Interviewer: The target is tRNA (cytidine(34)-2'-O)-methyltransferase from Pseudomonadota, possibly one domain of it: MINVVLVEPEIPPNTGNVIRLCANTGVQLHLVEPLGFPLEDARMRRAGLDYHEYANMLVHPSWQAFLDRCQPDPQRSFAMTTKGKNSPFDVQFQAGDYLMFGSETRGLSEDVRNWFSRENWLRLPMRPESRSLNLSNSVAVMVYEAWRQLGLEGGS

The starting design is a 72-residue minibinder: MVTLTFKQMKELHKKYKSPEELVEYFKSQGLTYRSATFVFVQQMLAKYEDMKAAYGGEDSEAGFDEEFTFDV

Predicted complex (target, then binder):
Amino acid sequence: MINVVLVEPEIPPNTGNVIRLCANTGVQLHLVEPLGFPLEDARMRRAGLDYHEYANMLVHPSWQAFLDRCQPDPQRSFAMTTKGKNSPFDVQFQAGDYLMFGSETRGLSEDVRNWFSRENWLRLPMRPESRSLNLSNSVAVMVYEAWRQLGLEGGS
Amino acid sequence: MVTLTFKQMKELHKKYKSPEELVEYFKSQGLTYRSATFVFVQQMLAKYEDMKAAYGGEDSEAGFDEEFTFDV
């Protein structure tokens, strides 16, 4: 399956939605601190996340700690950024790929974004006057596109 | 990394009556940062529920020595 990385997420309900999404789809979730809220925040759990929804996630104290622990392949890692010129729908995803998302207000920092190769800077297509999608919506689209390409393995 | 047996998880669950109490306990034992302790407690409780369902009855000692490692 793939990996989803939230770098410095700021809004509790968005992270809660992503936790549930990744649990429901078998995606490995990573949170990279600092977070804009403590994980105990009740606003994160609109209907109450159960214990099993946390089973397949990791928390990393920094971007460098994430890199050190997970050693992601830069050629198989993709930055979701409004500065990207390539569509994720033109990418052939593989098991073990990393899809990485920045904070709701600032996106990925320049230092983090520059770790990726420029061809792996991806931007979801939108109508010309549209603003950015909500974080949890963007993650959901990318998870289901990658999972669709991988044959929806484990789904029914 | 934290390794617990099913027996240890059962004793912790008996002694501490809420996830919040477990978080405070594990913080006192030297898990190094807040978010990792919170996530670990959720994962431990999920595993405990699975083992309780698998091995049945409150008085059963089946599976007590089985170990689980949580990568925190």
């Amino acid at each position: 399956m793939i990996n989803v990385v939230l770098v410095e997420p700021e809004i509790p309900p968005n992270t809660g939605n992503v936790i549930r999404l990744c649990a429901n789809t078998g995606v490995q979730l990573h949170l990279v601190e600092p977070l804009g809220f403590p994980l105990e925040d009740a606003r994160m759990r609109r209907a109450g996340l159960d214990y099993h929804e946390y089973a397949n996630m990791l928390v990393h104290p920094s971007w460098q700690a994430f890199l050190d622990r997970c050693q992601p392949d830069p050629q198989r890692s993709f930055a979701m950024t409004t500065k990207g010129k390539n569509s994720p729908f033109d990418v052939q995803f593989q098991a073990g790929d990393y899809l990485m998302f920045g904070s709701e207000t600032r996106g990925l920092s320049e230092d983090v974004r520059n770790w990726f190769s420029r061809e792996n800077w991806l931007r979801l297509p939108m109508r010309p006057e549209s603003r950015s999608l909500n974080l949890s919506n963007s993650v959901a689209v990318m998870v289901y596109e990658a999972w669709r390409q991988l044959g929806l393995e484990g789904g029914s | 990394m934290v390794t617990l047996t099913f027996k240890q998880m059962k004793e912790l669950h008996k002694k501490y009556k809420s996830p919040e109490e477990l978080v405070e306990y594990f913080k006192s034992q030297g898990l190094t940062y807040r978010s990792a302790t919170f996530v670990f407690v959720q994962q431990m409780l999920a595993k405990y529920e699975d083992m309780k369902a698998a091995y049945g009855g409150e008085d059963s000692e089946a599976g007590f020595d089985e170990e689980f490692t949580f990568d925190v």

Where do they meet?

Designer: Mostly along the binder's third helix, which lies across the target's L39 and E40 loop, the helical residues Y51, H52 and Y54, and a strand carrying M57 and V59. Every structure and outcome here is predicted rather than measured.

Interviewer: What does Y33->K + R34->K + D50->P do?

Designer: Binder Y33 touches target E33, V59 and P61, R34 touches target P38 and E40, and D50 hydrogen-bonds to target H52. Predicted affinity falls sharply, and no reliable pose emerges. Proline may disrupt the helix, but this trial cannot separate the swaps.

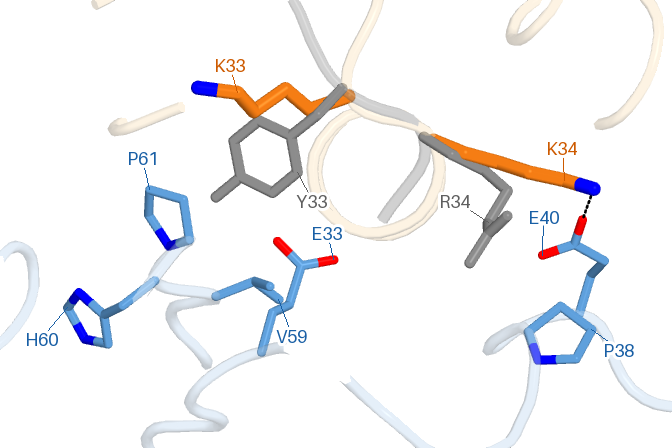
Y33->K and R34->K near target E33, E40 and V59, with old side chains gray, new ones orange and target residues blue. In every panel, a dashed line is a polar contact in that particular model; only those that persist from model to model count as bonds in the text.

Interviewer: And F38->D on the starting design?

Designer: Binder F38 rests against target L39, E40 and Y54. The swap is expected to reduce affinity greatly. The binder's placement becomes uncertain, plausibly because a short acid gives up nonpolar packing and puts negative charge beside E40.

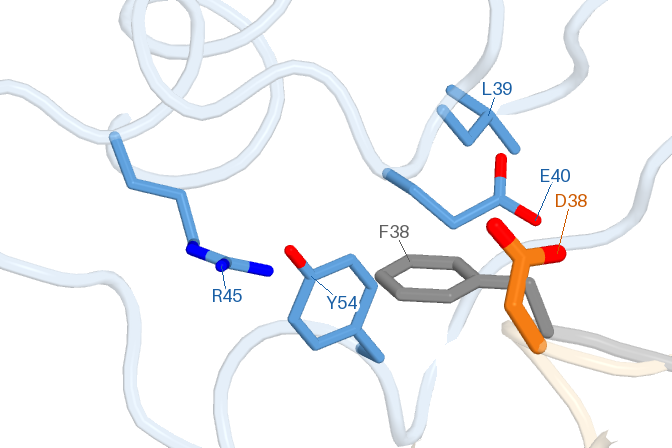
F38->D overlaid on the earlier pose, with target L39, E40 and Y54.

Interviewer: What about Q43->L?

Designer: Binder Q43 hydrogen-bonds to the target backbone at Y54 and M57, and touches A55. Predicted affinity falls steeply, with no dependable pose. Leucine's side chain cannot make those bonds, which probably hold the helix in register.

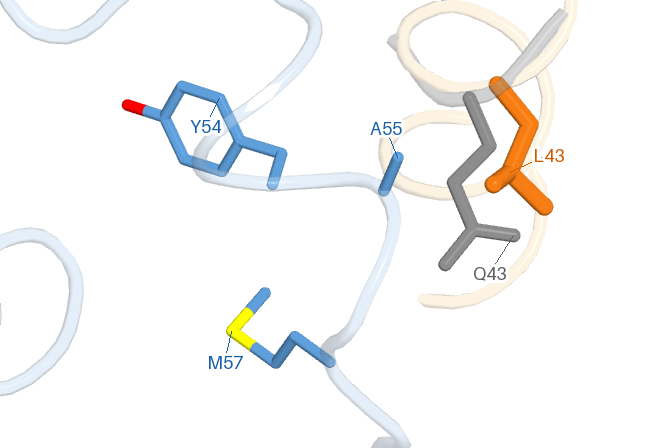
Q43->L beside target Y54, A55 and M57.

Interviewer: How does Y33->N fare?

Designer: The binder's tyrosine lies against target E33, V59 and P61 and bonds to V59's backbone. Predicted affinity rises, making this the reference, the design that further swaps build on. N33 trades those contacts for a hydrogen bond to target E33, so a compact polar group may suit this loop better.

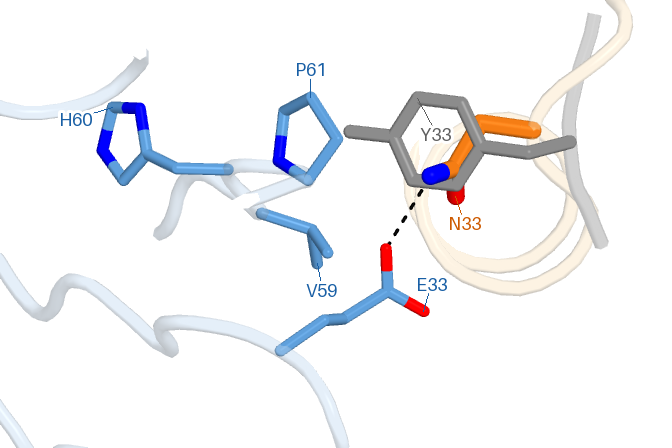
Y33->N with target E33, V59 and P61.

Interviewer: What happens with F38->Y?

Designer: The binder's ring still meets target L39, E40 and Y54. Adding a hydroxyl is expected to reduce affinity greatly, and no trustworthy pose results. The extra polar group may be hard to accommodate in this particular design, though there are no contacts to confirm that.

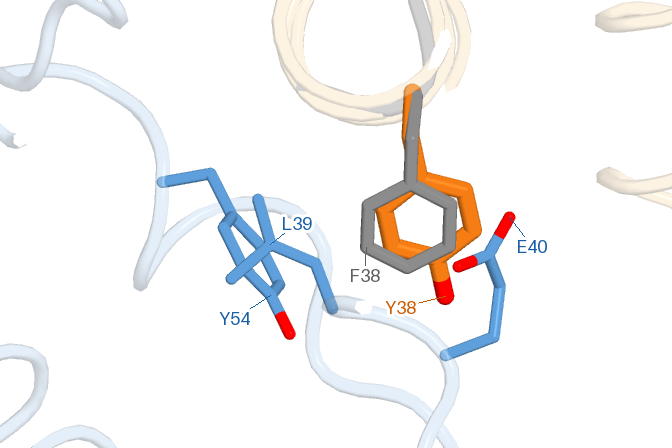
F38->Y laid onto the earlier pose, near target L39, E40 and Y54.

Interviewer: And E21->D + F38->Y + L45->A?

Designer: Binder E21 has no steady target contact, F38 has the same partners, and L45 leans on target Y51. Predicted affinity falls far below the reference, and the placement is unresolved. F38->Y alone does as much, so the other swaps are hard to judge.

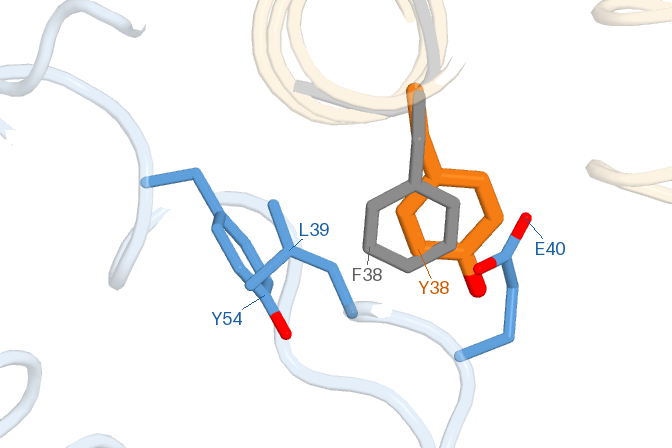
F38->Y superimposed on the earlier pose, with target L39, E40 and Y54.

Interviewer: What about H13->I + A36->Q + F38->Y + L45->A?

Designer: Binder H13 is off the interface, A36 grazes target V59, and F38 and L45 sit as before. Again predicted affinity falls sharply. Y38 and A45 keep their predecessors' partners, Q36 touches V59 and bonds to its backbone, and binder D71 loses a contact with target L58. Those modest shifts don't explain so large a loss.

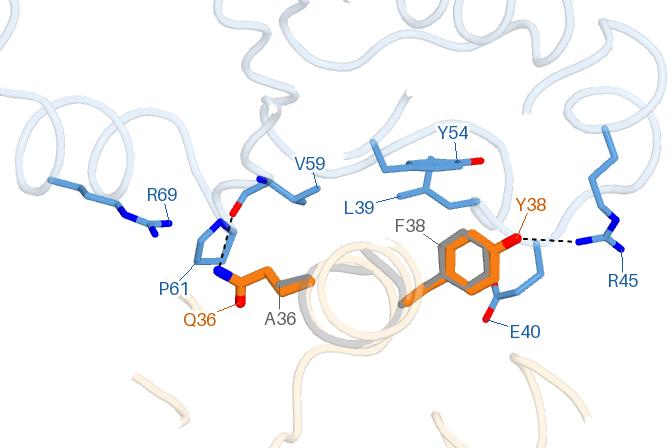
F38->Y and A36->Q among target L39, E40, Y54 and V59.

Interviewer: What does A46->G do?

Designer: Binder A46 touches target Y51 and H52. Predicted affinity is essentially unchanged, and the reference stays. Glycine loses the packing but retains a backbone hydrogen bond to H52, suggesting that the methyl group is dispensable.

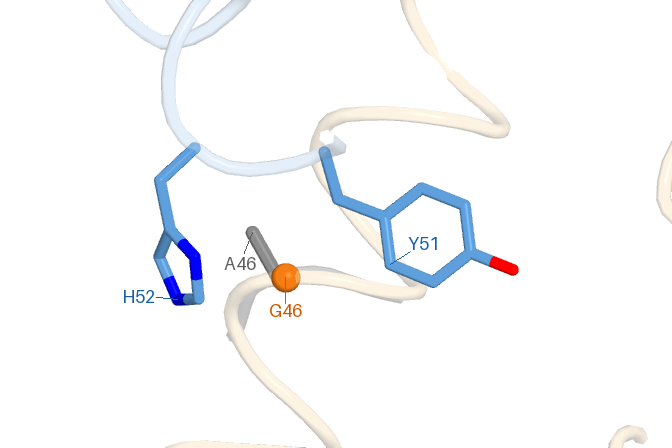
A46->G beside target Y51 and H52.

Interviewer: And Q42->M?

Designer: Binder Q42 lies against target Y51 and Y54. This swap is expected to enhance affinity, and it joins the reference. Methionine meets both rings, while binder E49 gains contact with target H52. A nonpolar side chain probably suits this aromatic patch better than an amide.

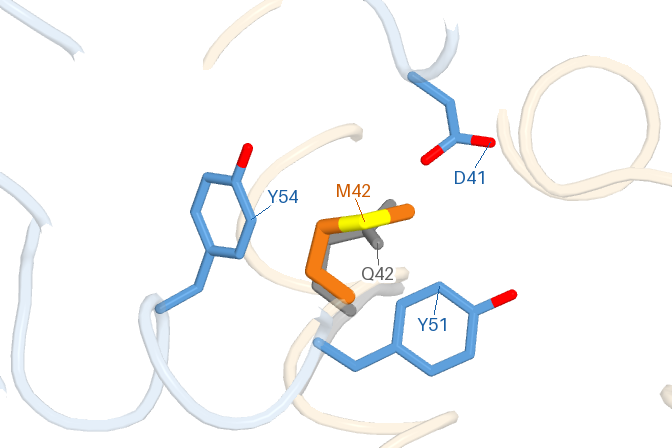
Q42->M with target D41, Y51 and Y54.

Interviewer: How about F38->Y + A46->G + F64->D?

Designer: Binder F38 now touches target L39, E40, D41 and Y54, A46 meets target Y51 and H52, and F64 has no lasting partner. Predicted affinity rises, and all three swaps carry forward. Y38 keeps all but D41, G46 keeps the backbone bond to H52, and D64 stays off the interface. Tyrosine's effect seems to depend on its surroundings: binder M42 or G46 might help accommodate it, but no single swap can take the credit.

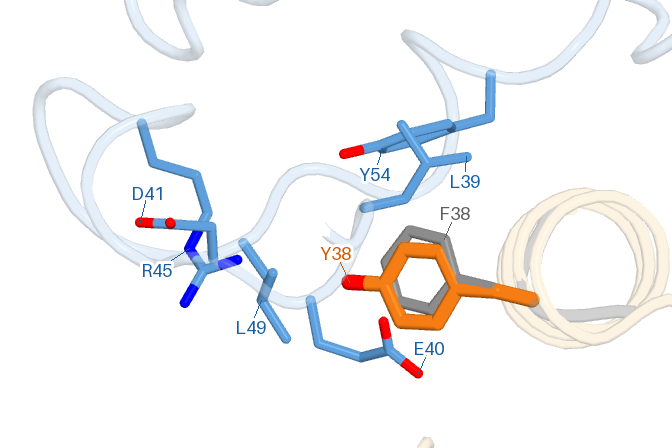
F38->Y among target L39, E40, D41 and Y54.

Interviewer: What comes of A36->L?

Designer: Binder A36 only brushes target V59. With leucine, predicted affinity falls, so alanine stays. L36 makes fuller contact with V59 and binder R34 gains target E40, but binder D71 loses target L58. The added bulk may nudge the binder's tail aside.

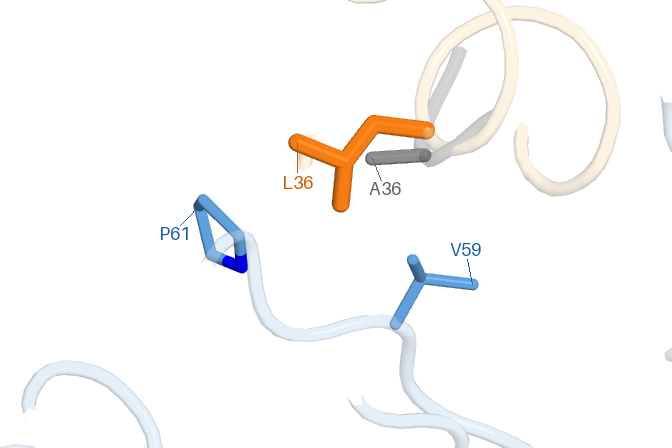
A36->L near target V59 and P61.

Interviewer: And E58->D?

Designer: Binder E58 sits in a loop without a steady target contact. Predicted affinity holds about level, and the swap is not kept. Aspartate has the same charge and finds no partner either, which likely explains it.

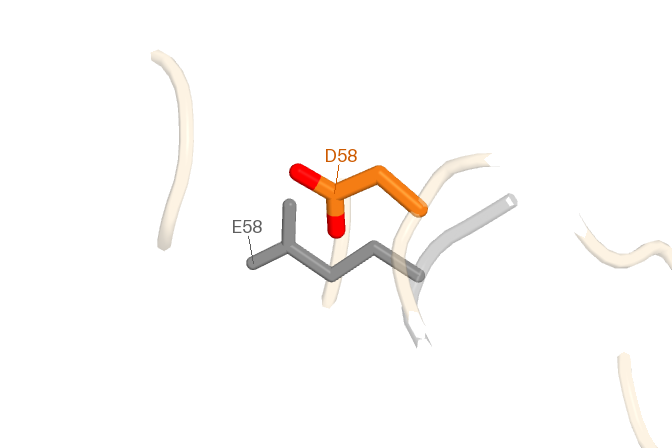
E58->D, with no target residue close enough to draw.

Interviewer: What about H13->K?

Designer: H13, in the binder's first helix, has no regular target partner. No real change in affinity is expected, so the reference stands. Lysine also stays off the interface, presumably leaving it undisturbed.

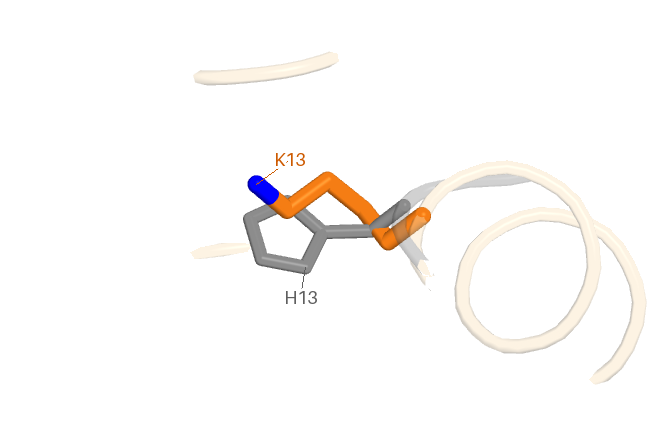
H13->K, with no target residue within drawing range.

Interviewer: How does N33->Y + A36->Q + M42->L fare?

Designer: Binder N33 bonds to target E33, A36 skims target V59, and M42 nestles against target L49, Y51 and Y54. Together the swaps are expected to reduce affinity greatly. Y33 keeps the E33 bond and spreads over target V59, H60 and P61, and both it and Q36 bond to the target backbone. However, L42 lacks the L49 contact, and binder S35 and Y38 lose target L39 and Y54, respectively. Larger residues at 33 and 36 may tilt the helix away from its other partners.

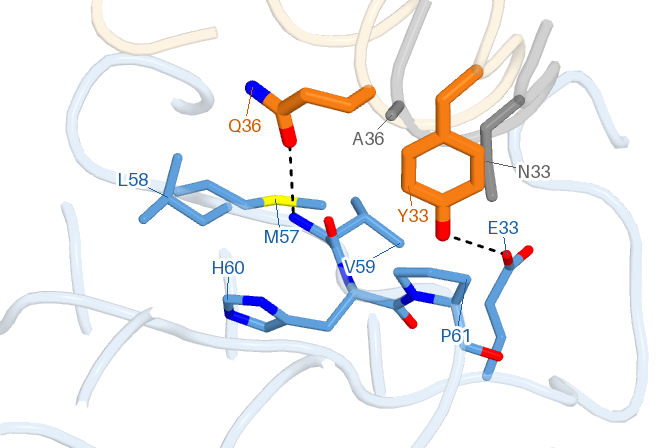
N33->Y and A36->Q beside target E33, L58, V59 and H60.

Interviewer: And F6->Y + H13->K + M42->L + A54->K?

Designer: Of these binder residues, only M42 steadily touches the target, at L49, Y51 and Y54. Predicted affinity rises, giving a new reference. L42 keeps those partners, the other new residues stay off the interface, and binder Y38 loses target Y54. Leucine may fit the patch well, but the contacts don't explain the gain or assign it to one swap.

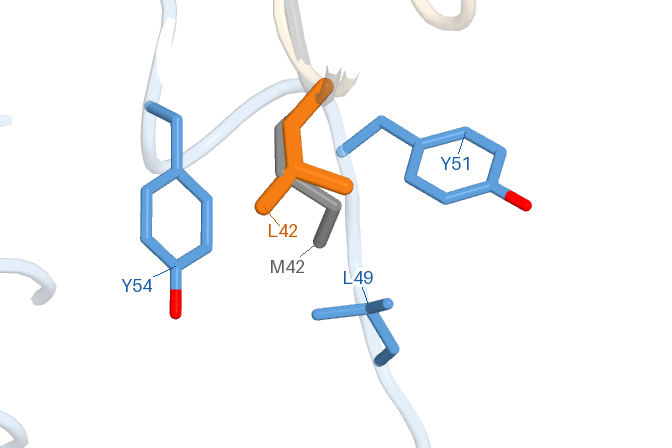
M42->L with target L49, Y51 and Y54.

Interviewer: What does Y38->I do?

Designer: Binder Y38 rests on target L39 and E40. Predicted affinity falls steeply, leaving no convincing pose. Isoleucine is nonpolar, but its shorter, branched shape probably cannot replace a flat ring against this loop.

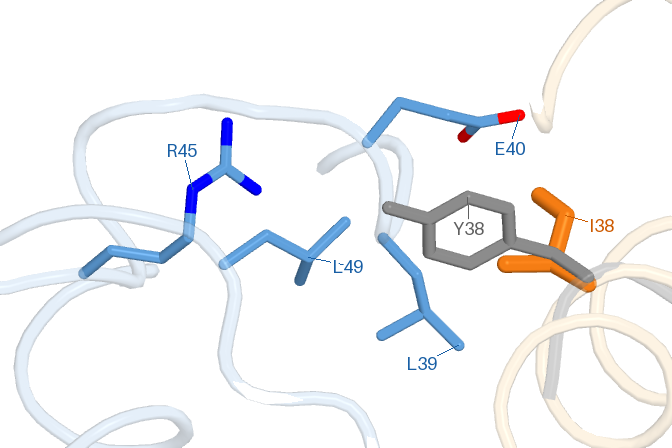
Y38->I overlaid on the earlier pose, with target L39, E40, R45 and L49.

Interviewer: What about N33->V + S35->V + D50->N + D71->M?

Designer: Binder N33 and S35 hydrogen-bond to target E33, and D50 to target H52. Binder D71 touches target L58 and forms a salt bridge with R69. The combination is expected to reduce affinity greatly, and the binder cannot be placed reliably. Valine side chains cannot hydrogen-bond and methionine has no charge, so lost polar contacts are a likely cause, though each swap's share is unknown.

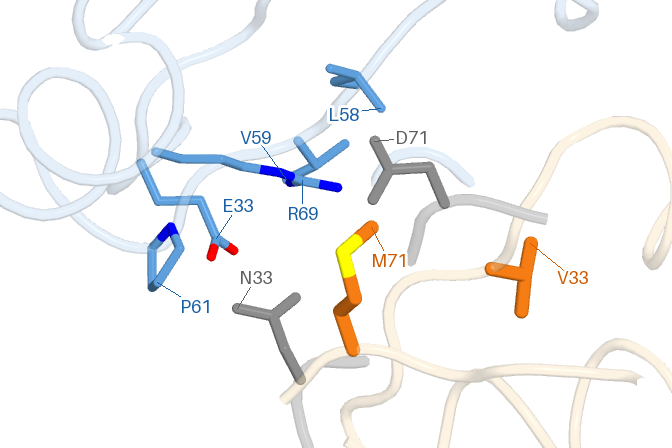
D71->M and N33->V laid onto the earlier pose, near target E33, L58 and R69.

Interviewer: Which design is best overall?

Designer: The one carrying F6->Y + H13->K + Y33->N + F38->Y + Q42->L + A46->G + A54->K + F64->D relative to the start. Its predicted affinity is far higher, and its interface is modelled with confidence.

Its sequence is: MVTLTYKQMKELKKKYKSPEELVEYFKSQGLTNRSATYVFVLQMLGKYEDMKAKYGGEDSEAGDDEEFTFDV

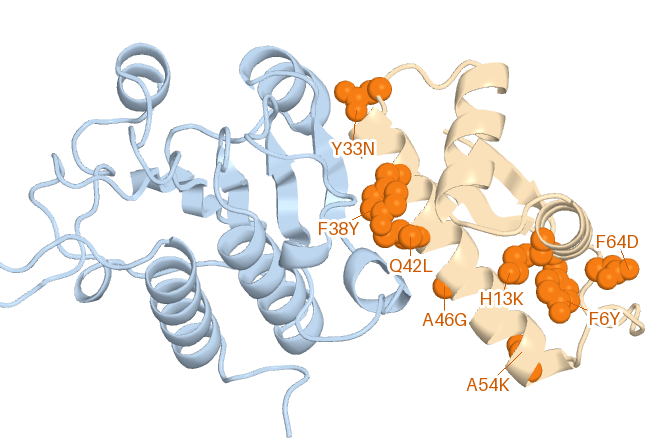
The whole final complex, with the target pale blue, the binder pale orange and side chains that differ from the start as orange spheres.

Interviewer: So what does this target want from a binder?

Designer: The predictions favor a helix with a nonpolar center and polar anchors. At binder position 38 they favor an aromatic ring against target L39 and E40, with tyrosine working only in some sequence contexts. At 42 they favor methionine or leucine against target L49, Y51 and Y54, and at 43 a glutamine bonding to the target backbone. Binder V39 and L45 add packing on target M57, V59 and Y51, though neither is tested alone.

Around that center, the favored design has binder N33 and S35 bonding to target E33, and G46 and D50 bonding to target H52. Binder R34 and D71 pair with the opposite charges of target E40 and R69.

The predictions argue against aspartate or isoleucine at binder position 38, leucine at 43, bulky residues at 33 and 36, and stripping several polar anchors at once.